The target is the small subunit of a bacterial 2-oxoglutarate carboxylase, possibly just one domain of it: MAIRKILVANRSEIAIRVFRAANELGLRTVAVFAEEDKLALHRFKADEAYQIGKGLGPIEAYLSIPEVIRVALESGADAIHPGYGLLSESPEFAEACAEAGITFIGPSPDTMRKLGNKVAARNLAIAAGVPVMPATDPLPDDMEVVKAEARRVATR

Our starting design is a 94-residue minibinder: NEEIKKLVKRLRRFSKLIRAIFPYFDDPEKMKKVARRAFAKFLEKATDDEELPEKAIKLLKKMLSKAKSREEFFVKFKEFFKELIEYLEEKAKQ

In silico complex, binder last:
């Protein structure tokens, strides 16, 4: 399936960097912005821009799954790039994208939940006094996959 | 008819998602237009059938055109998907 238009569900420099990459690939771009960011540069660096989260605080606006999906549907975006932080680690957001027929650029919901479940299991074992490996160290057979994923997230 | 069962599951999720998003629209006519466009894009990904998308989109458009208010829109949208899913579930048993 061809991606022709991408929404960046983020703000500021994170969004601007993704817009530049998208433009180099010939994609159309969509920005979202909270009320506090109505004059932010990233709003003006995309081909289209939509306000989100009227009546919400600035952080809640960028975390609003319904508002971001609304803009993607309204603008006709084929994909959403969440940047990092905010909705980038939300399995619920990735699921909502899939249900709306929008490509989520990031790990699958199952992958996000598995990482969260490993942290929860480790914390439970610590509370019970059982020796555990550090939270970022998976079982040995998964180490290289987690290192590669961590590097990808860190370099974005 | 495993393909039809997959489509029904996706339709249920799509309908639920769109209903959750509708309160954030401030223009009823834009809401109808976006719902039809989103449904068309959804069907392109969800099925290889050539006739079902055209017929279903036409029917959705007709049912939504009768809605005079946001509340009527929600009711007719929900009814459309209920009827479509029931039709497909009956087909899946054959």
């Amino acid at each position: 399936m061809a991606i022709r238009k991408i929404l960046v569900a983020n703000r500021s420099e994170i969004a601007i960097r993704v817009f530049r990459a998208a433009n180099e690939l010939g994609l159309r771009t969509v920005a979202v912005f909270a009320e506090e960011d109505k004059l932010a540069l990233h709003r003006f660096k995309a081909d289209e821009a939509y306000q989100i989260g009227k009546g919400l605080g600035p952080i809640e606006a960028y975390l609003s799954i319904p508002e971001v999906i609304r803009v993607a549907l309204e603008s006709g975006a084929d994909a959403i790039h969440p940047g990092y932080g905010l909705l980038s680690e939300s399995p619920e957001f990735a699921e909502a994208c899939a249900e709306a027929g929008i490509t989520f650029i990031g790990p699958s919901p199952d992958t996000m939940r598995k990482l969260g479940n490993k942290v929860a299991a480790r914390n439970l074992a610590i509370a019970a006094g059982v020796p555990v490996m550090p939270a970022t160290d998976p079982l040995p057979d998964d180490m290289e996959v987690v290192k590669a994923e961590a590097r990808r997230v860190a370099t974005r | 008819n495993e393909e039809i069962k997959k489509l029904v599951k996706r339709l249920r999720r799509f309908s639920k998602l769109i209903r959750a998003i509708f309160p954030y629209f401030d223009d009823p006519e834009k809401m109808k237009k976006v719902a039809r466009r989103a449904f068309a894009k959804f069907l392109e990904k969800a099925t290889d059938d050539e006739e079902l998308p055209e017929k279903a989109i036409k029917l959705l458009k007709k049912m939504l055109s009768k809605a005079k208010s946001r509340e009527e829109f929600f009711v007719k949208f929900k009814e459309f998907f209920k009827e479509l899913i029931e039709y497909l579930e009956e087909k899946a048993k054959q």

The site on the target takes in a helical stretch from Pro66 to Ser75, another from Ala96 to Ala100, and loop residues including Met1, Gly76, Asp78 and Gly101. Nobody has measured binding here: every structure and outcome comes from computation. Each round mutates the binder and compares the result with the best design so far, the incumbent. At the outset, the model cannot place the binder on the target with confidence.

Round 1 combines I21V in the binder's first helix, F25L in the following loop and F42M in its second helix. Together they seem to leave predicted affinity about where it was. All three stay hydrophobic, and neither design docks convincingly, so we keep the original.

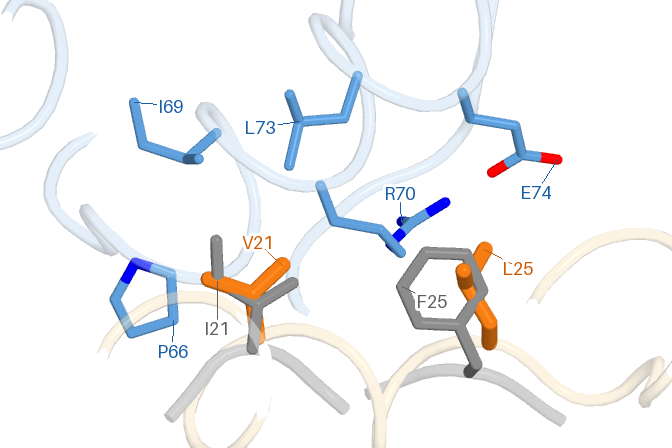
I21V and F25L near target Pro66, Ile69, Arg70, Leu73 and Glu74, with old side chains gray, new ones orange and target residues blue. These views use one predicted model apiece and draw its polar contacts as dashes; a bond that most other predictions lack is treated as absent in the text.

In round 2, A20I has essentially no effect on predicted binding. The extra bulk on the first helix still yields no dependable complex, and we set it aside.

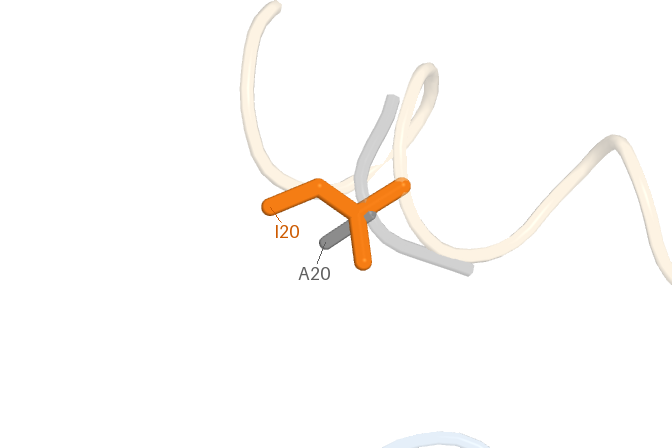
A20I, with no target residue near enough to draw.

Round 3 is F14Y, and what it does to predicted binding is improve it greatly. The binder now has a definite placement, with Tyr14, on its first helix, resting against target Ala100. The only addition is a hydroxyl, which may suit a partly exposed spot, although that contact hardly explains so large a gain. This becomes the incumbent.

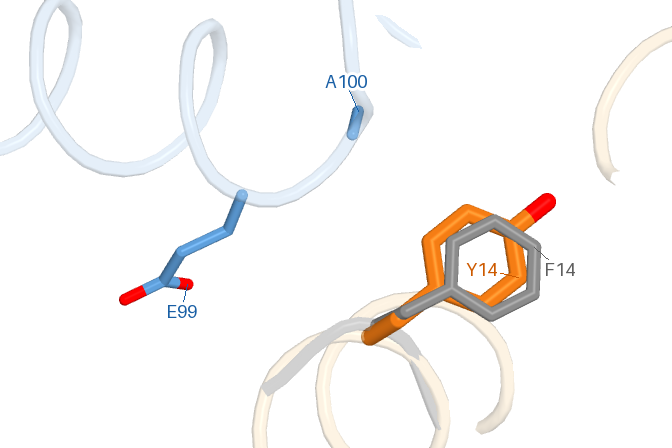
F14Y beside target Glu99 and Ala100.

Round 4 brings R13H, V34I and K45R, which seem to diminish predicted affinity sharply. In the incumbent, binder Arg13 lies against target Glu99, Val34 against target Leu73 and Glu74, and Lys45 hydrogen-bonds to target Thr103 and the Gly101 backbone. The variant has no reliable placement, and we cannot single out a culprit.

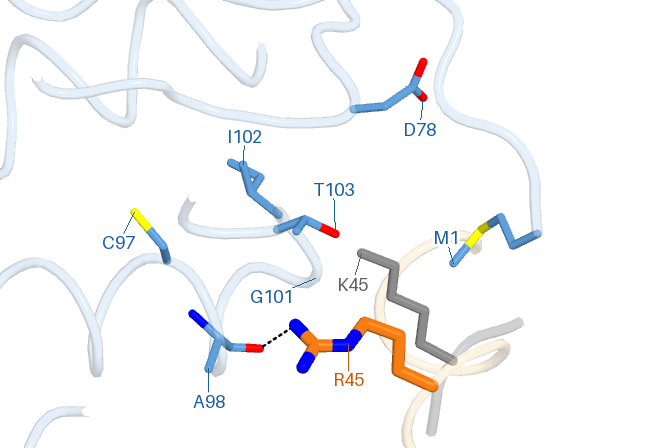
K45R among target residues including Met1, Asp78, Gly101 and Thr103.

In round 5, F42T weakens predicted binding severely. Binder Phe42 only grazes target Glu99, Ala100 and Gly101, yet with threonine the docking becomes uncertain. Perhaps the ring supports the binder's own helices, a job that a small polar residue would do poorly.

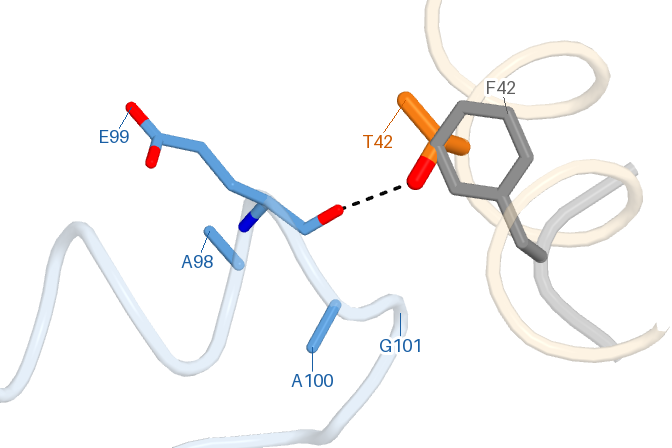
F42T near target Ala98, Glu99, Ala100 and Gly101.

With Y14N in round 6, the modelled effect on binding is to reduce it. Asparagine gains a hydrogen bond to the backbone of target Glu99 but gives up the tyrosine's packing on Ala100. Taking phenylalanine into account too, I infer that this position does best with both a ring and a polar tip. Tyr14 stays.

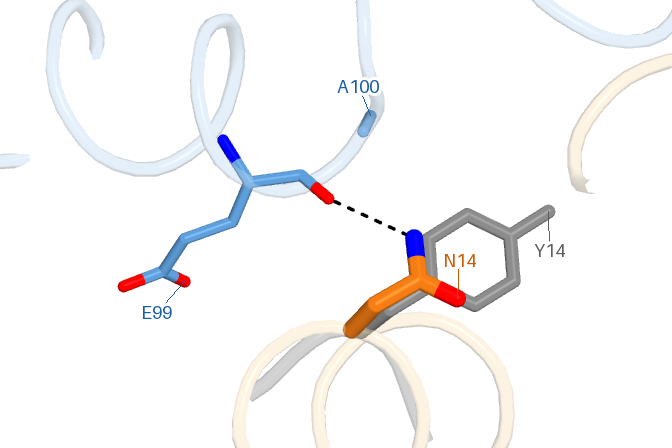
Y14N beside target Glu99 and Ala100.

Round 7, Y24G, seems to cut predicted affinity heavily. Tyr24, on the binder's first helix, covers target Pro66, Glu67 and Arg70; with glycine, no convincing complex forms. Removing the side chain presumably uncovers that surface and may also loosen the helix.

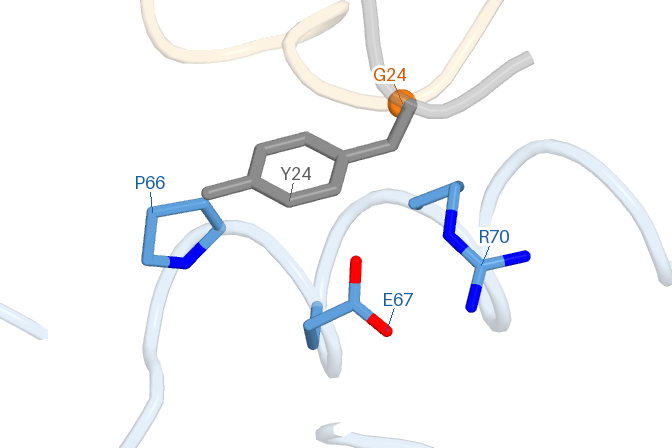
Y24G opposite target Pro66, Glu67 and Arg70.

In round 8, F42Y weakens predicted binding by a wide margin. The light touch of binder Phe42 on target residues 99 to 101 gives way to an uncertain placement. Threonine and tyrosine both bring a hydroxyl, so this position may need to stay nonpolar.

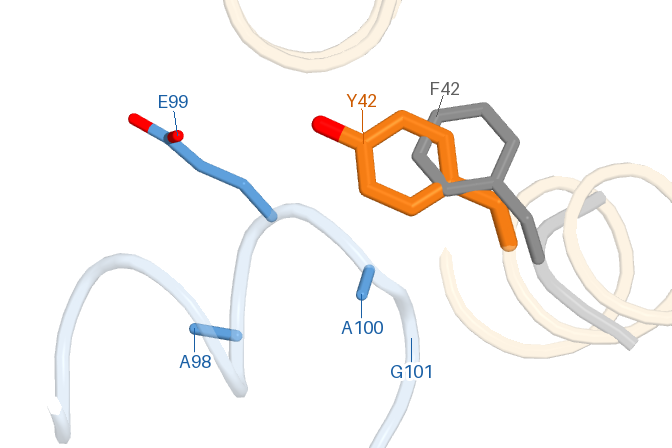
F42Y near target Ala98, Glu99, Ala100 and Gly101.

Round 9 joins A20P, R37I and F42M, and what they do to predicted binding is reduce it drastically, leaving no settled complex. Binder Ala20 has no lasting target contact, but proline could disrupt its helix. Binder Arg37 hydrogen-bonds to the backbone of target Leu73 and Glu74, which an isoleucine side chain cannot do. The Phe42 ring goes too, so the blame remains undivided.

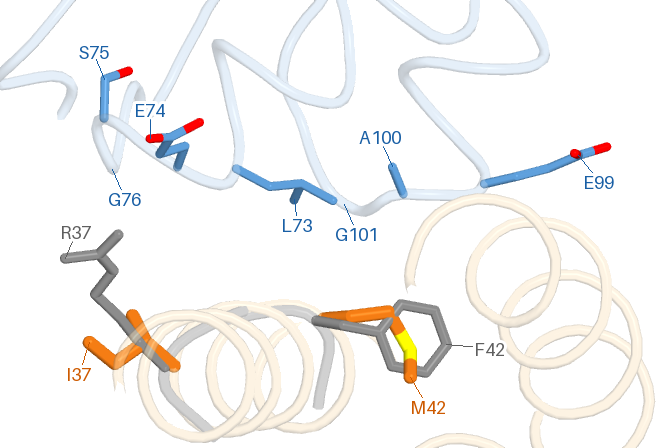
R37I and F42M overlaid on the earlier design's pose, near target Leu73, Glu74 and Glu99 to Gly101.

In round 10, I4L seems to enhance predicted affinity. Neither residue, early in the binder's first helix, stays in touch with the target, so contacts offer no explanation. Leucine generally favors helices more than isoleucine does, which might help. We carry it forward.

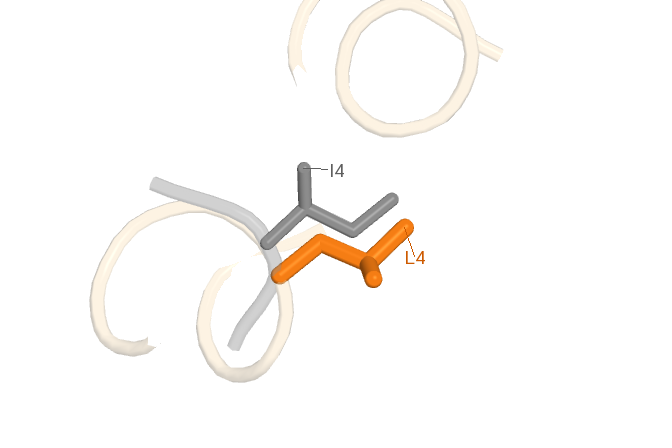
I4L, with no target residue within drawing range.

Round 11, K30L, greatly weakens predicted binding. Lys30, on the binder's second helix, lies against target Glu74 and forms a salt bridge with it. Leucine cannot pair with that carboxylate, and the model loses confidence in the complex, suggesting that the charge matters.

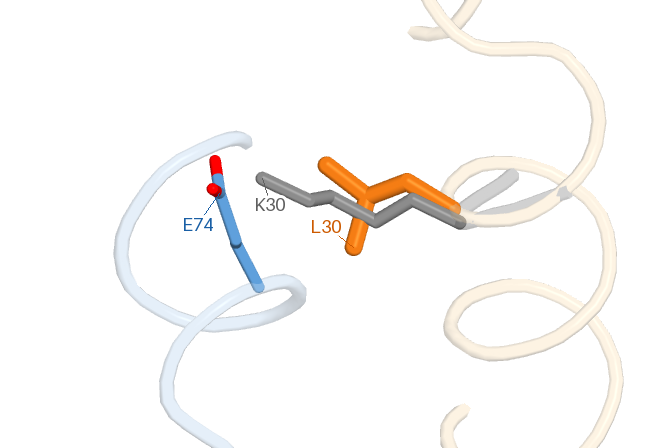
K30L overlaid on the earlier design's pose, beside target Glu74.

Round 12 makes V34I, R37K and K41H, and the computed effect on binding is a steep reduction. Besides the Val34 packing and Arg37 hydrogen bonds, this touches binder Lys41, which bonds to the target's Gly76 backbone and forms a salt bridge with Asp78. Lysine has fewer donors than arginine, and histidine is short and mostly neutral. Any of the three could explain why the variant no longer docks reliably.

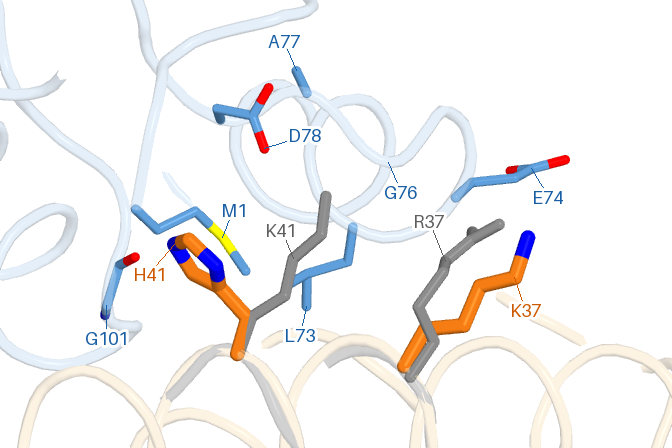
K41H and R37K overlaid on the earlier design's pose, near target Leu73, Glu74, Gly76 and Asp78.

In round 13, V34M seems to diminish predicted affinity markedly. Binder Val34 sits against target Leu73 and Glu74, whereas methionine leaves the placement unresolved. The space probably fits only a compact side chain, a reading consistent with both combinations containing V34I.

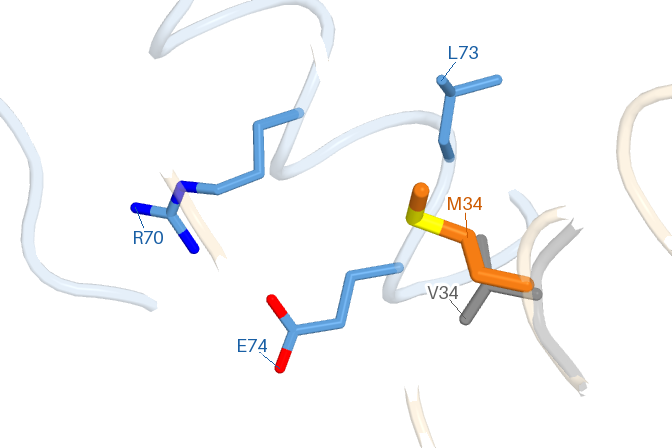
V34M overlaid on the earlier design's pose, near target Arg70, Leu73 and Glu74.

Round 14, F25Y, weakens predicted binding substantially. The binder's loop residue Phe25 lies on target Arg70 and Glu74, and tyrosine yields no trustworthy complex. Those neighbors are charged, but the ring may be using their hydrocarbon stems, with little room for a hydroxyl.

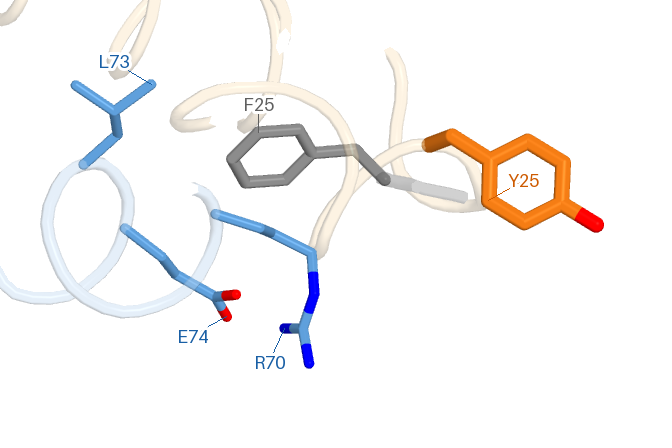
F25Y overlaid on the earlier design's pose, near target Arg70, Leu73 and Glu74.

Round 15 tries I21V alone, and what it does to predicted binding is improve it. Valine meets the same target residues as isoleucine, Pro66, Ile69 and Arg70, while binder Lys45 loses its hydrogen bond to target Thr103. The contacts give no clear reason, though a smaller side chain may seat more easily. Notice that this mutation was part of the neutral round 1, before the binder had a definite placement. Val21 joins the incumbent.

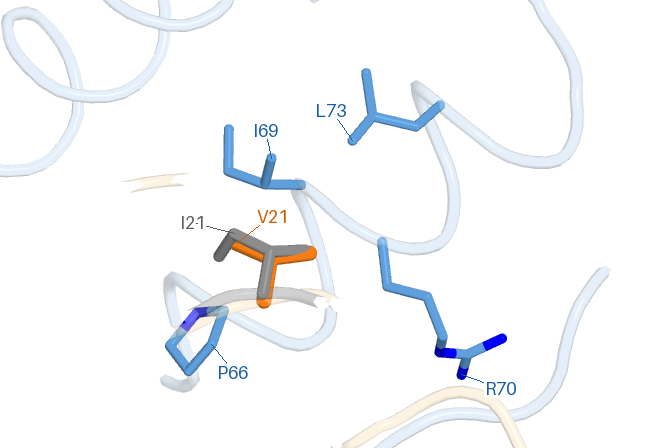
I21V among target Pro66, Ile69, Arg70 and Leu73.

In round 16, E44R seems to lower predicted affinity a great deal. Glu44, on the binder's second helix, has no persistent target contact, yet arginine unsettles the docking. The interface does not explain this; reversing a charge might disturb the binder's lysine-rich helix.

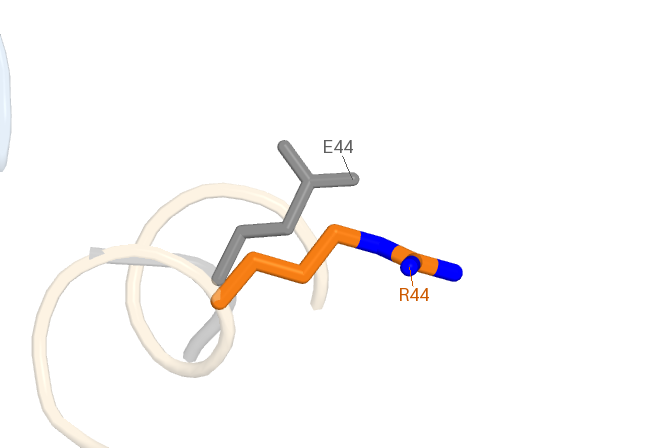
E44R overlaid on the earlier design's pose, with no target residue close enough to show.

Round 17 combines A20I, Y24L and K45V, and the trio improves predicted binding. Binder Ile20 packs on target Pro66, which alanine only brushed, and Leu24 covers Pro66, Glu67 and Arg70 as tyrosine did. Val45 keeps the lysine's contact with target Met1 but gives up Gly101.

The neighbors adjust too. Binder Ala38 now meets target Leu73, Val21 leaves Pro66, and Lys41 trades its hydrogen bond to Gly76 for packing. A better nonpolar fit may outweigh the lost hydrogen bonds, but no single mutation can take the credit. All three are kept.

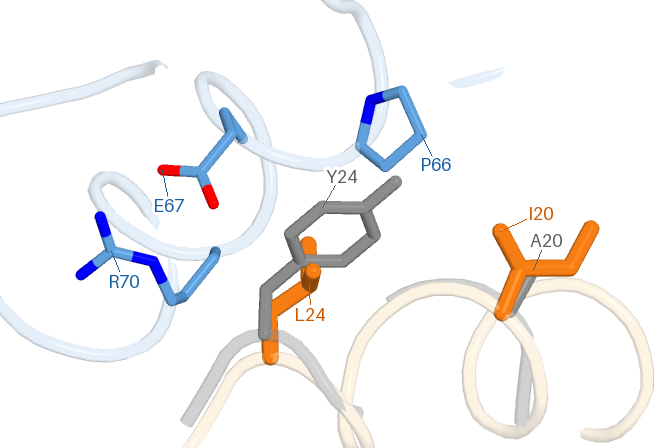
Y24L and A20I facing target Pro66, Glu67 and Arg70.

With F80I in round 18, the predicted effect on binding is to reduce it. Position 80, in the binder's fourth helix, makes no steady contact with the target either way, while binder Lys41 reverts from packing on target Gly76 to hydrogen bonding. Losing the ring may alter the binder's core and shift the interface indirectly. Phe80 stays.

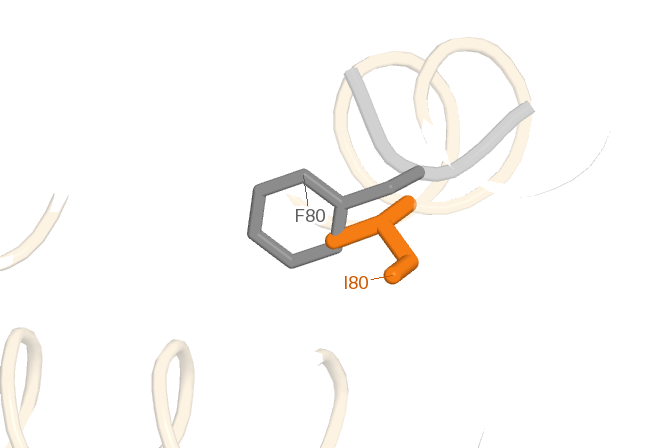
F80I, with no target residue nearby to draw.

The best design overall is therefore the one from round 17, carrying I4L, F14Y, A20I, I21V, Y24L and K45V. It has a confidently modelled interface and is predicted to bind far better than the start.

Here is its sequence: NEELKKLVKRLRRYSKLIRIVFPLFDDPEKMKKVARRAFAKFLEVATDDEELPEKAIKLLKKMLSKAKSREEFFVKFKEFFKELIEYLEEKAKQ

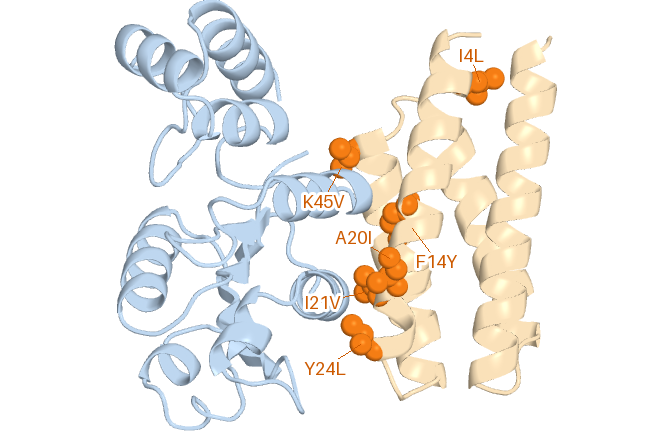
The final complex, with the target pale blue, the binder pale orange and side chains that differ from the start as orange spheres.

So what does this target want? The predictions favor a first helix that lays Tyr14 on target Ala100, supported by Arg13 and Leu17 around target Glu99, and that covers the target's Pro66 to Arg70 patch with aliphatic Ile20, Val21 and Leu24. They favor phenylalanine at binder position 25, against target Arg70 and Glu74, and compact Val34 and Ala38 against target Leu73.

Along the binder's second helix, they favor positive side chains: Lys30 for target Glu74, Lys41 for target Asp78, and Arg37 for the backbone of target Leu73 and Glu74. Only Lys30 among these was tested alone. At binder position 45, valine against target Met1 appears sufficient.

The predictions argue against glycine at binder position 24, added hydroxyls at 25 or 42, a longer side chain at 34 and losing the charge at 30. They also favor Leu4, Glu44 and Phe80, which have no steady contact with the target and may matter through the binder's own fold.